The target was the bacterial UPF0102 protein CEN88_357.

Target sequence: MGDARKILGFRGEKRAVQFLVRKNYQILDQNLRLKFGEIDILAADGDDIVIVEVKTKTGDEMGNPLEQIDKKKRKKLLLLAREIYRLYPDRNIRIDAIGIEDNKIDHIKNAVGFE

Starting nanobody, numbered sequentially along the chain: QVQLVESGGGLVQAGGSLRLSCAVSGRSIIIRYMGWFRQAPGKEREFVATIDIVRGETLYADSVKGRFTISRDTAKNMVFLQMNSLKIEDTALYYCAVQLPSGDSSGYRPSDFDYWGQGTQVTVSS

Modelled complex:
Amino acid sequence: MGDARKILGFRGEKRAVQFLVRKNYQILDQNLRLKFGEIDILAADGDDIVIVEVKTKTGDEMGNPLEQIDKKKRKKLLLLAREIYRLYPDRNIRIDAIGIEDNKIDHIKNAVGFE
Amino acid sequence: QVQLVESGGGLVQAGGSLRLSCAVSGRSIIIRYMGWFRQAPGKEREFVATIDIVRGETLYADSVKGRFTISRDTAKNMVFLQMNSLKIEDTALYYCAVQLPSGDSSGYRPSDFDYWGQGTQVTVSS
């Protein structure tokens, strides 16, 4: 059922945006399509530009959001970070993950590092 | 402190060209839109052109479309307005402006722009 996963993902992204706004992040864009893929949320945390990957789940079986970013997705996120650097070259670019499970929101700063 | 400094204005004959520049300083701000507005004596400040920094999209007032081109030098934090086929009615004080991210950004309403330059005069003669 593609519709159920789509609706769950949409609700998760809205909750992630609200969470980030409460933490005084500025939302720059959502569902931003770039050459190497799509950024769920692009935000600013003070001087940092933050790429936020949002993961939503059904049930309580999942661990932290970092465990859900496989190697292929990590590579894509790093390519997206390079694209964002071209837009804001004098800013630090950070990749975070937000996991959403029912009533829990987990926010992992620097979930993907530049190696 | 955010500072916007325009340059490149002057006197030009109708049909001629000018290139305006705006240098933006202020490393602590995140810019969503950069753009140009103008004001003729006795008139309201009006939208000319803006560029969406994130999406790379440009927006132009109908009166300048096809004649003016907005561009950005990301490395130098500058925005430019190339003005071709200038008309007498393009005579105005031209302002550079930037809009910070917000939930209800328009990219064209003067009231939505957060920082403004002092302006540079463009005068088009016959």
């Amino acid at each position: 059922m593609g519709d159920a996963r789509k609706i769950l993902g949409f609700r998760g992204e809205k909750r992630a945006v609200q969470f980030l706004v409460r933490k005084n992040y500025q939302i720059l864009d959502q569902n931003l399509r770039l050459k190497f893929g799509e950024i769920d949320i692009l935000a600013a945390d003070g001087d940092d530009i933050v790429i936020v990957e949002v993961k939503t789940k059904t049930g309580d079986e999942m661990g932290n959001p970092l465990e859900q970013i496989d190697k292929k997705k990590r590579k894509k996120l790093l390519l997206l970070a390079r694209e964002i650097y071209r837009l804001y070259p004098d800013r630090n670019i950070r990749i975070d993950a937000i996991g959403i499970e029912d009533n829990k929101i987990d926010h992992i700063k620097n979930a993907v590092g530049f190696e | 402190q955010v500072q916007l400094v325009e340059s490149g204005g002057g006197l030009v004959q109708a049909g001629g060209s000018l290139r305006l520049s705006c240098a933006v300083s202020g490393r602590s701000i995140i810019i969503r839109y950069m753009g140009w507005f103008r004001q003729a004596p006795g008139k309201e400040r009006e939208f000319v052109a803006t560029i969406d920094i994130v999406r790379g999209e440009t927006l132009y007032a109908d009166s300048v479309k096809g004649r003016f081109t907005i561009s950005r030098d990301t490395a130098k934090n500058m925005v430019f307005l190339q003005m071709n086929s200038l008309k007498i009615e393009d005579t105005a004080l031209y302002y550079c402006a930037v809009q910070l991210p917000s939930g209800d950004s328009s990219g064209y309403r003067p009231s939505d722009f957060d920082y403004w330059g002092q302006g540079t005069q463009v005068t088009v003669s016959s």

All structures and binding outcomes here were predicted by computation, and none came from an experiment.

The first design was V54→K + P101→Q. The binder's V54, in CDR2, had rested against target D29, L32, L42 and Y88, and its P101, in CDR3, against target L28. In simulations of the complex, the variant was predicted to bind less favorably than the running best, then the starting nanobody. It could not be placed reliably on the target. Both mutations put polar groups on largely nonpolar surface, which probably suited them poorly.

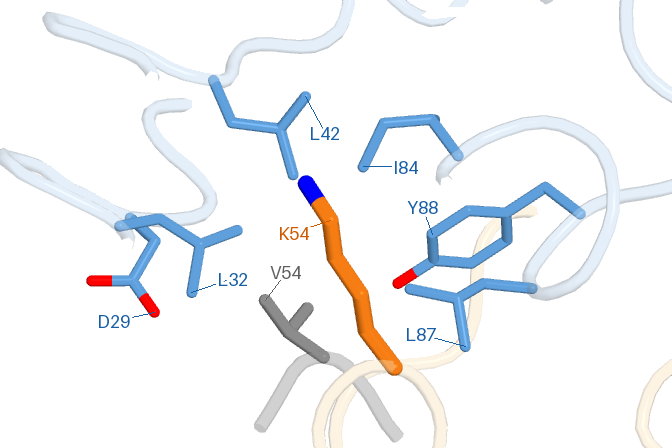
V54→K overlaid on the earlier pose near target D29, L32, L42 and Y88, with the old side chain gray, the new one orange and target residues blue. Only one of the repeated predictions is pictured each time, with dashes for its possible hydrogen bonds; a bond that most other predictions lack is treated as absent in the text.

Consider I30→P + I31→V + R55→M. In CDR1, I30 had nestled among target L28, I49, Y88 and R91, and the backbone of I31 had hydrogen-bonded to Y88. In CDR2, R55 had formed a salt bridge with target D29, bonded to the Q30 backbone and leaned on L32. Relative to the running best, predicted affinity was lowered. No dependable binding geometry emerged. Proline may have bent the loop, and methionine could not replace the charge, but these effects were not separated.

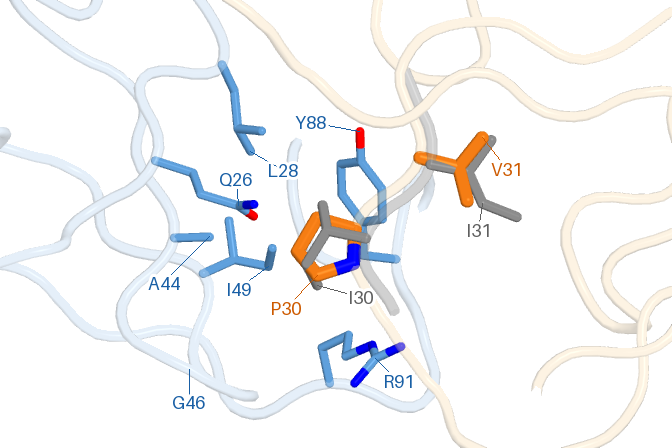
I30→P + I31→V overlaid on the earlier pose, with target L28, I49, Y88 and R91.

I30→N + R55→Q put amides in place of the isoleucine lying against target L28 and I49 and the arginine paired with target D29. The variant's modelled binding underperformed the running best. Its contacts were uncertain, though a polar group in a hydrophobic patch and a missing salt bridge were both plausible costs.

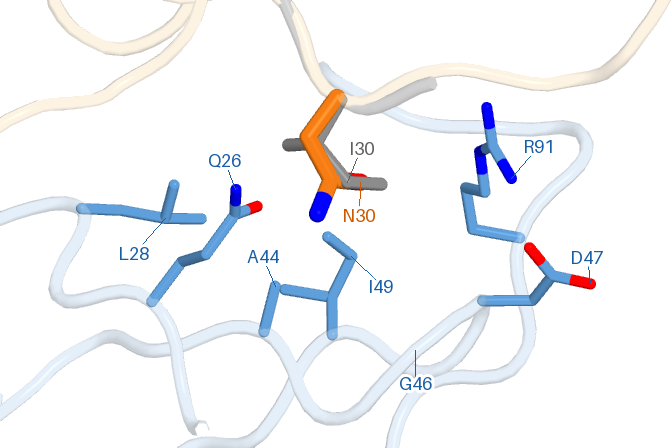
I30→N superimposed on the earlier pose, among target L28, A44, I49 and R91.

G26→E + R32→G changed CDR1. G26 had made no lasting contact, while R32 had hydrogen-bonded to the backbone of target L28 and formed a salt bridge with D29. From the simulations, this variant was expected to bind less favorably than the running best. Its position on the target was unresolved. Glycine has no side chain to make the arginine's bonds, a likely cost, although the added glutamate may also have mattered.

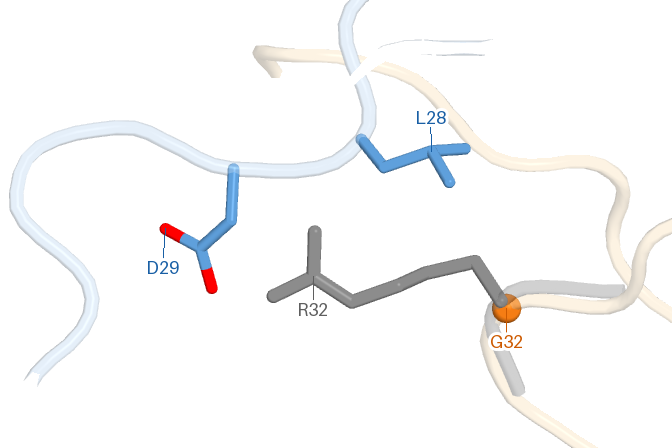
R32→G set on the earlier pose, beside target L28 and D29.

Take I29→W + I31→L + I53→L. The binder's I29 and I31 had used their backbones to hydrogen-bond to target R91 and Y88, respectively, and I53 in CDR2 had pressed against Y88. Computed affinity was lowered relative to the running best, and the new contacts could not be assigned. All the replacements were hydrophobic, which suggested a problem of size or shape.

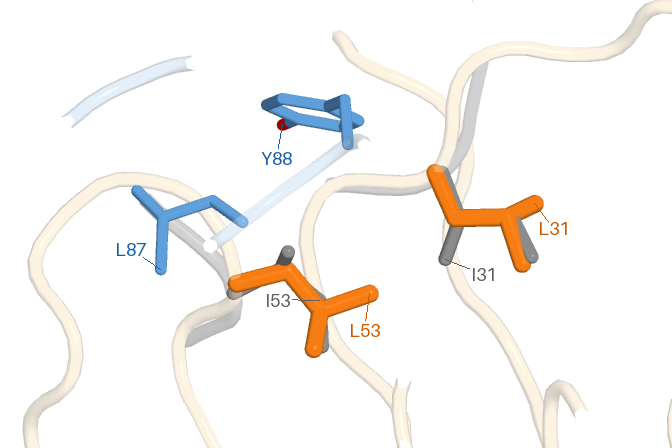
I53→L + I31→L, with target L87 and Y88.

I29→V trimmed a methyl group from the CDR1 residue whose backbone had bonded to target R91. The variant's predicted binding outperformed the running best, and the mutation was carried forward. V29 kept the same hydrogen bond and added no contact, so the interface did not explain the gain.

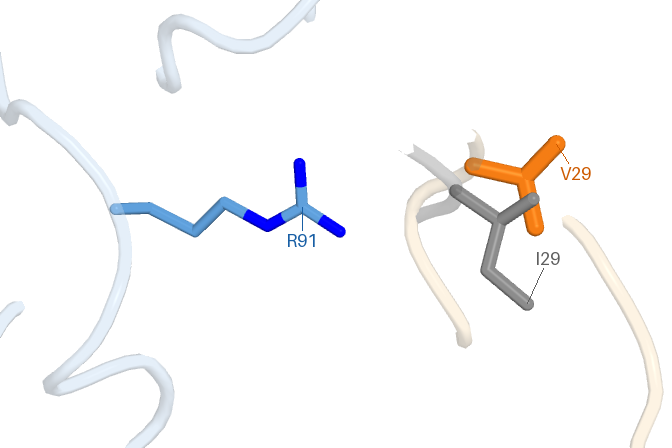
I29→V next to target R91.

S28→N + I30→F + R32→I was made on the V29 binder. S28 had lacked a stable partner, I30 had occupied the patch formed by target L28, I49, Y88 and R91, and R32 had held target D29 and the L28 backbone. In the simulated complex, the variant was predicted to bind far less favorably than the running best. No trustworthy pose was found. Phenylalanine may have crowded the patch, and isoleucine could supply neither of the arginine's polar interactions.

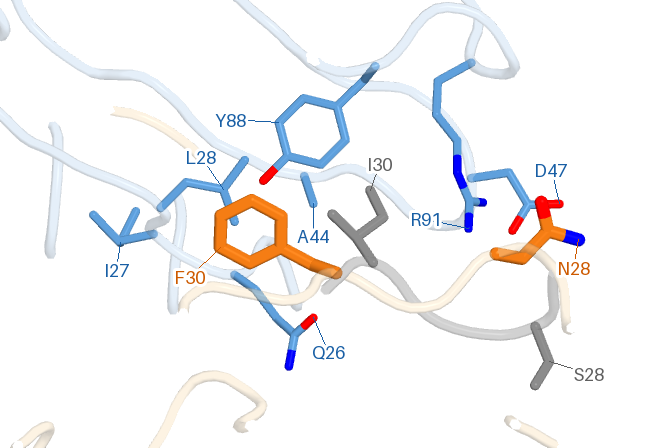
I30→F + S28→N overlaid on the earlier pose, near target L28, A44, Y88 and R91.

Consider I53→V + T58→L, both in CDR2. I53 had lain against target Y88, and T58 had made no consistent contact. Relative to the running best, expected affinity was greatly lowered, and the binding geometry was left in doubt. The shorter valine might have lost its reach to the tyrosine, or leucine at 58 might have disturbed the loop.

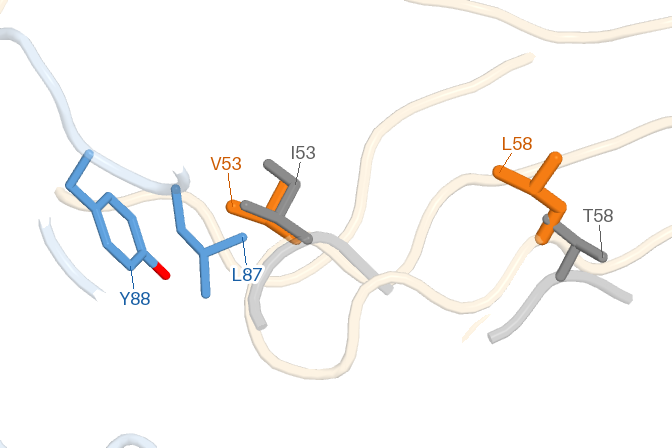
I53→V + T58→L, with target L87 and Y88.

I30→P + R32→T + V54→I altered the isoleucine in the target's L28 and I49 patch, an arginine paired with target D29, and the valine then touching target L32, L42 and Y88. The variant's computed binding underperformed the running best by a wide margin. There were no reliable contacts to inspect. Lost packing at 30 and lost charge at 32 could have been enough, so the design said little about isoleucine at 54.

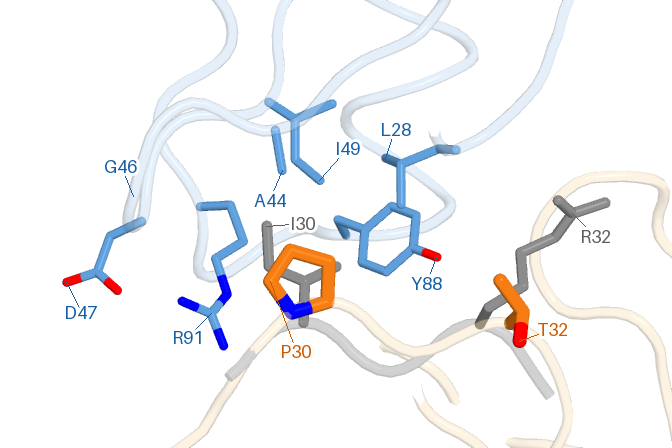
I30→P + R32→T superimposed on the earlier pose, with target L28, I49, Y88 and R91.

Y33→A + G56→Q changed a CDR1 residue and a CDR2 residue, neither of which had been in regular contact with the target. In simulations, the variant was predicted to bind more favorably than the running best, and both mutations were kept alongside V29. A33 still had no steady partner, but Q56 lay against target L87. Elsewhere, binder V54 regained contact with target D29, binder G103 formed a backbone-to-backbone hydrogen bond with target I27, and binder R55 came away from target L32. Glutamine probably helped by reaching a leucine that glycine could not, although removing the tyrosine may also have let the loops settle differently.

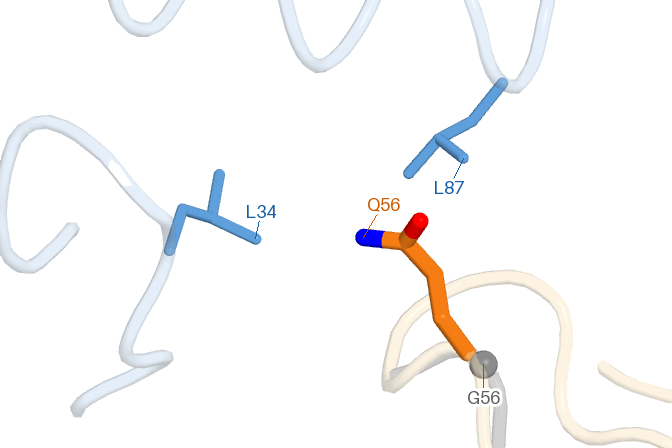
G56→Q near target L34 and L87.

Take I30→L, made on this new running best. The isoleucine had touched target L28, I49, Y88 and R91. Predicted affinity was lowered by the swap. L30 still met L28, I49 and Y88 but no longer R91. Binder R27 also lost a hydrogen bond to the backbone of target D90, while binder R55 returned to target L32. Leucine matches isoleucine in size and differs in branching, so this patch appeared to select for shape as well as hydrophobicity.

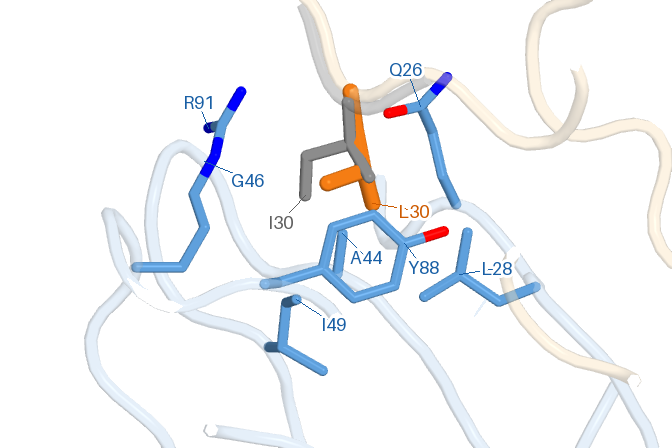
I30→L among target L28, I49, Y88 and R91.

V29→D + V54→K replaced two valines with charged residues. V29 had bonded through its backbone to target R91, and V54 had sat against target D29, L32, L42 and Y88. The variant's modelled binding fell far short of the running best, with no well-defined pose. Both designs containing K54 had now lost, suggesting that nearby D29 did not compensate for putting a charge among leucines and a tyrosine, though neither tested the lysine alone.

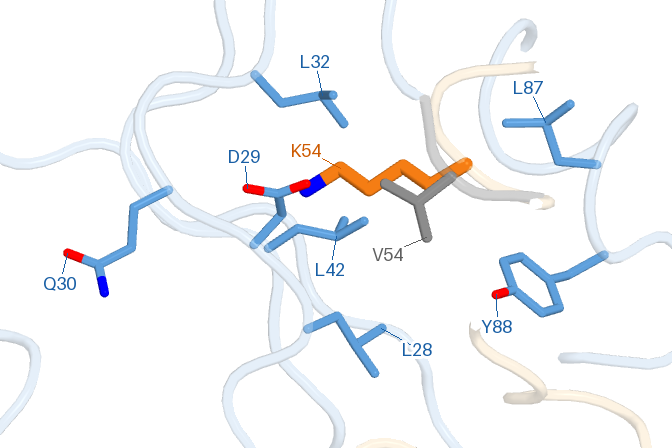
V54→K set on the earlier pose, surrounded by target D29, L32, L42 and Y88.

I30→L + R32→Y + P101→I changed residues that had all touched target L28. I30 had also reached target I49, Y88 and R91, and R32 had paired with D29. From simulations of the complex, the variant was expected to bind much less favorably than the running best. Its interface could not be established. L30 alone had cost less, so the other mutations probably added to the loss, perhaps through the missing salt bridge or a CDR3 no longer stiffened by proline.

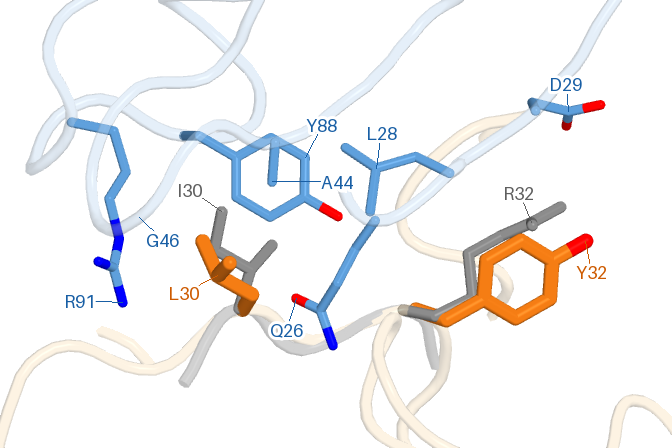
I30→L + R32→Y overlaid on the earlier pose, near target L28, D29, Y88 and R91.

Consider R55→Q on its own. In the running best, this arginine's remaining contact was its salt bridge with target D29. The binder's computed affinity was sharply lowered, and it took up no clear position on the target. Glutamine can form hydrogen bonds but is shorter and neutral, which pointed to the charge pair as an important support of the interface.

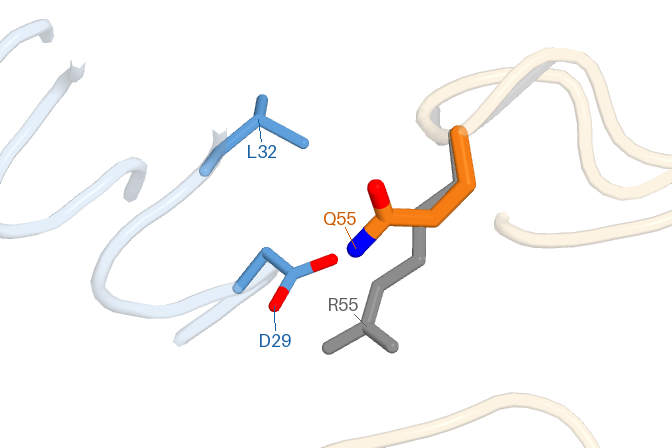
R55→Q superimposed on the earlier pose, beside target D29 and L32.

R55→K exchanged the same partner of target D29 for another positive residue. The variant's predicted binding underperformed the running best, though by less than with glutamine. K55 kept the salt bridge, but binder R32 lost its own to D29. Charge therefore seemed to meet only part of the need, and arginine's longer reach and flat guanidinium group may have allowed both binder residues to share the aspartate.

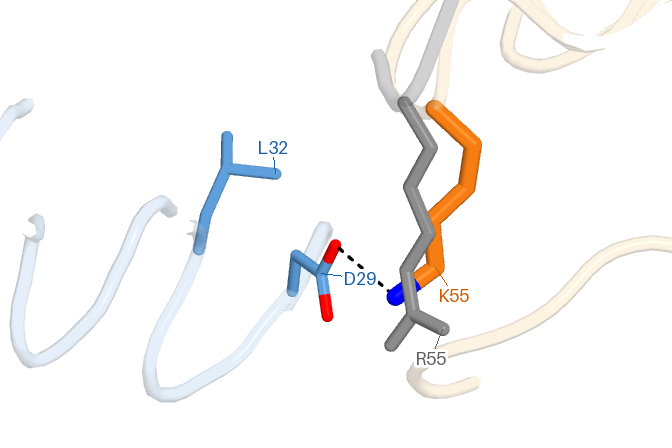
R55→K beside target D29 and L32.

R27→E reversed a charge in CDR1. R27 had hydrogen-bonded to the backbone of target D90 and, through its own backbone, to target R91, whose positive charge lay close to its own. In simulations, the variant was predicted to bind about as favorably as the running best, and it was not adopted. E27 had no persistent contact, while binder S28 picked up a hydrogen bond to R91. That bond and the relief of repulsion may have offset what was lost.

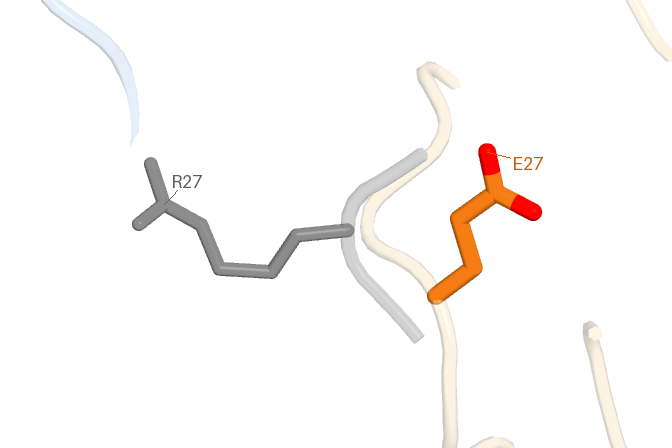
R27→E with the old binder overlaid on the new pose and no target residue near enough to draw.

Take M34→L + S102→R + G103→L. M34, in CDR1, had made no sustained contact. In CDR3, S102 had only grazed target I27, and G103 had shared a backbone hydrogen bond with it. Relative to the running best, predicted affinity was raised, and all three mutations were carried forward. L34 remained without a partner and R102 merely brushed I27, but L103 packed against I27 in place of the hydrogen bond. Binder I30, R32 and P101 also gained packing against target A44, L28 and Q26, respectively. Hydrophobic contact between leucine and isoleucine was a plausible source of the gain, but no design isolated it.

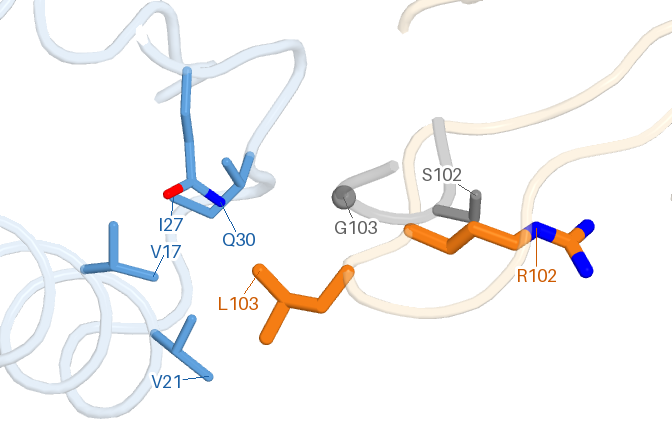
G103→L + S102→R, with target V17, V21, I27 and Q30.

R109→S removed a CDR3 charge that had no stable contact with the target. The variant's modelled binding roughly paralleled the running best, which was left unchanged. S109 found no partner either, consistent with a position outside the interface.

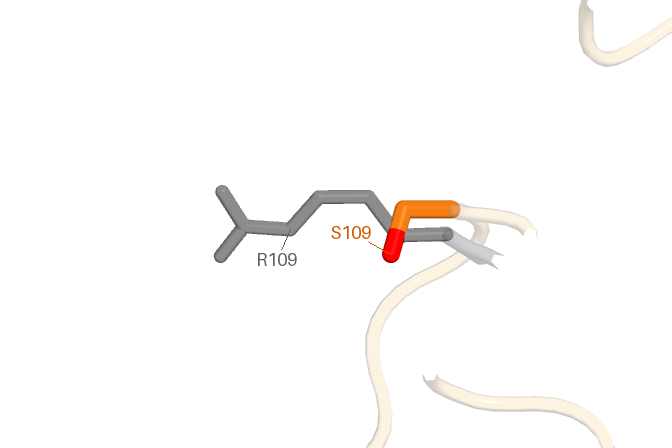
R109→S, with no target residue close enough to show.

The best design overall carried I29→V + Y33→A + M34→L + G56→Q + S102→R + G103→L. It was predicted to bind far better than the starting nanobody, and its interface was modelled with confidence.

Final sequence: QVQLVESGGGLVQAGGSLRLSCAVSGRSVIIRALGWFRQAPGKEREFVATIDIVRQETLYADSVKGRFTISRDTAKNMVFLQMNSLKIEDTALYYCAVQLPRLDSSGYRPSDFDYWGQGTQVTVSS

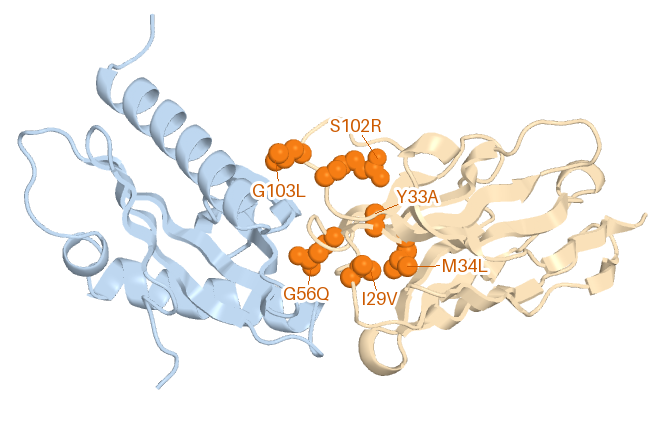
The whole final complex, with the target pale blue, the binder pale orange and side chains that differ from the start as orange spheres.

The predictions favored a binder that combined closely fitted hydrophobic side chains with positive charge at target D29. Isoleucine at binder position 30 fitted among target L28, A44, I49, Y88 and R91, where even leucine did worse. At 55, arginine was preferred to lysine and strongly preferred to glutamine. Binder R32 shared D29, I53 and V54 covered the surface around target Y88, and P101 lay on target Q26 and L28. Every design that changed one of these four lost, although always with other mutations present.

Around that core, the binder's V29 and I31 backbones bonded to target R91 and Y88, and valine was favored over isoleucine at 29. Framework R72 and T74 met the target's L87 backbone and P89. Replacing glycines with Q56 and L103, long enough to pack against target L87 and I27, was favored as part of combined changes, while positions 27 and 109 tolerated the substitutions tried. The predictions argued against neutralizing either arginine at D29, reshaping position 30, or placing polar or charged side chains at 54 and 101.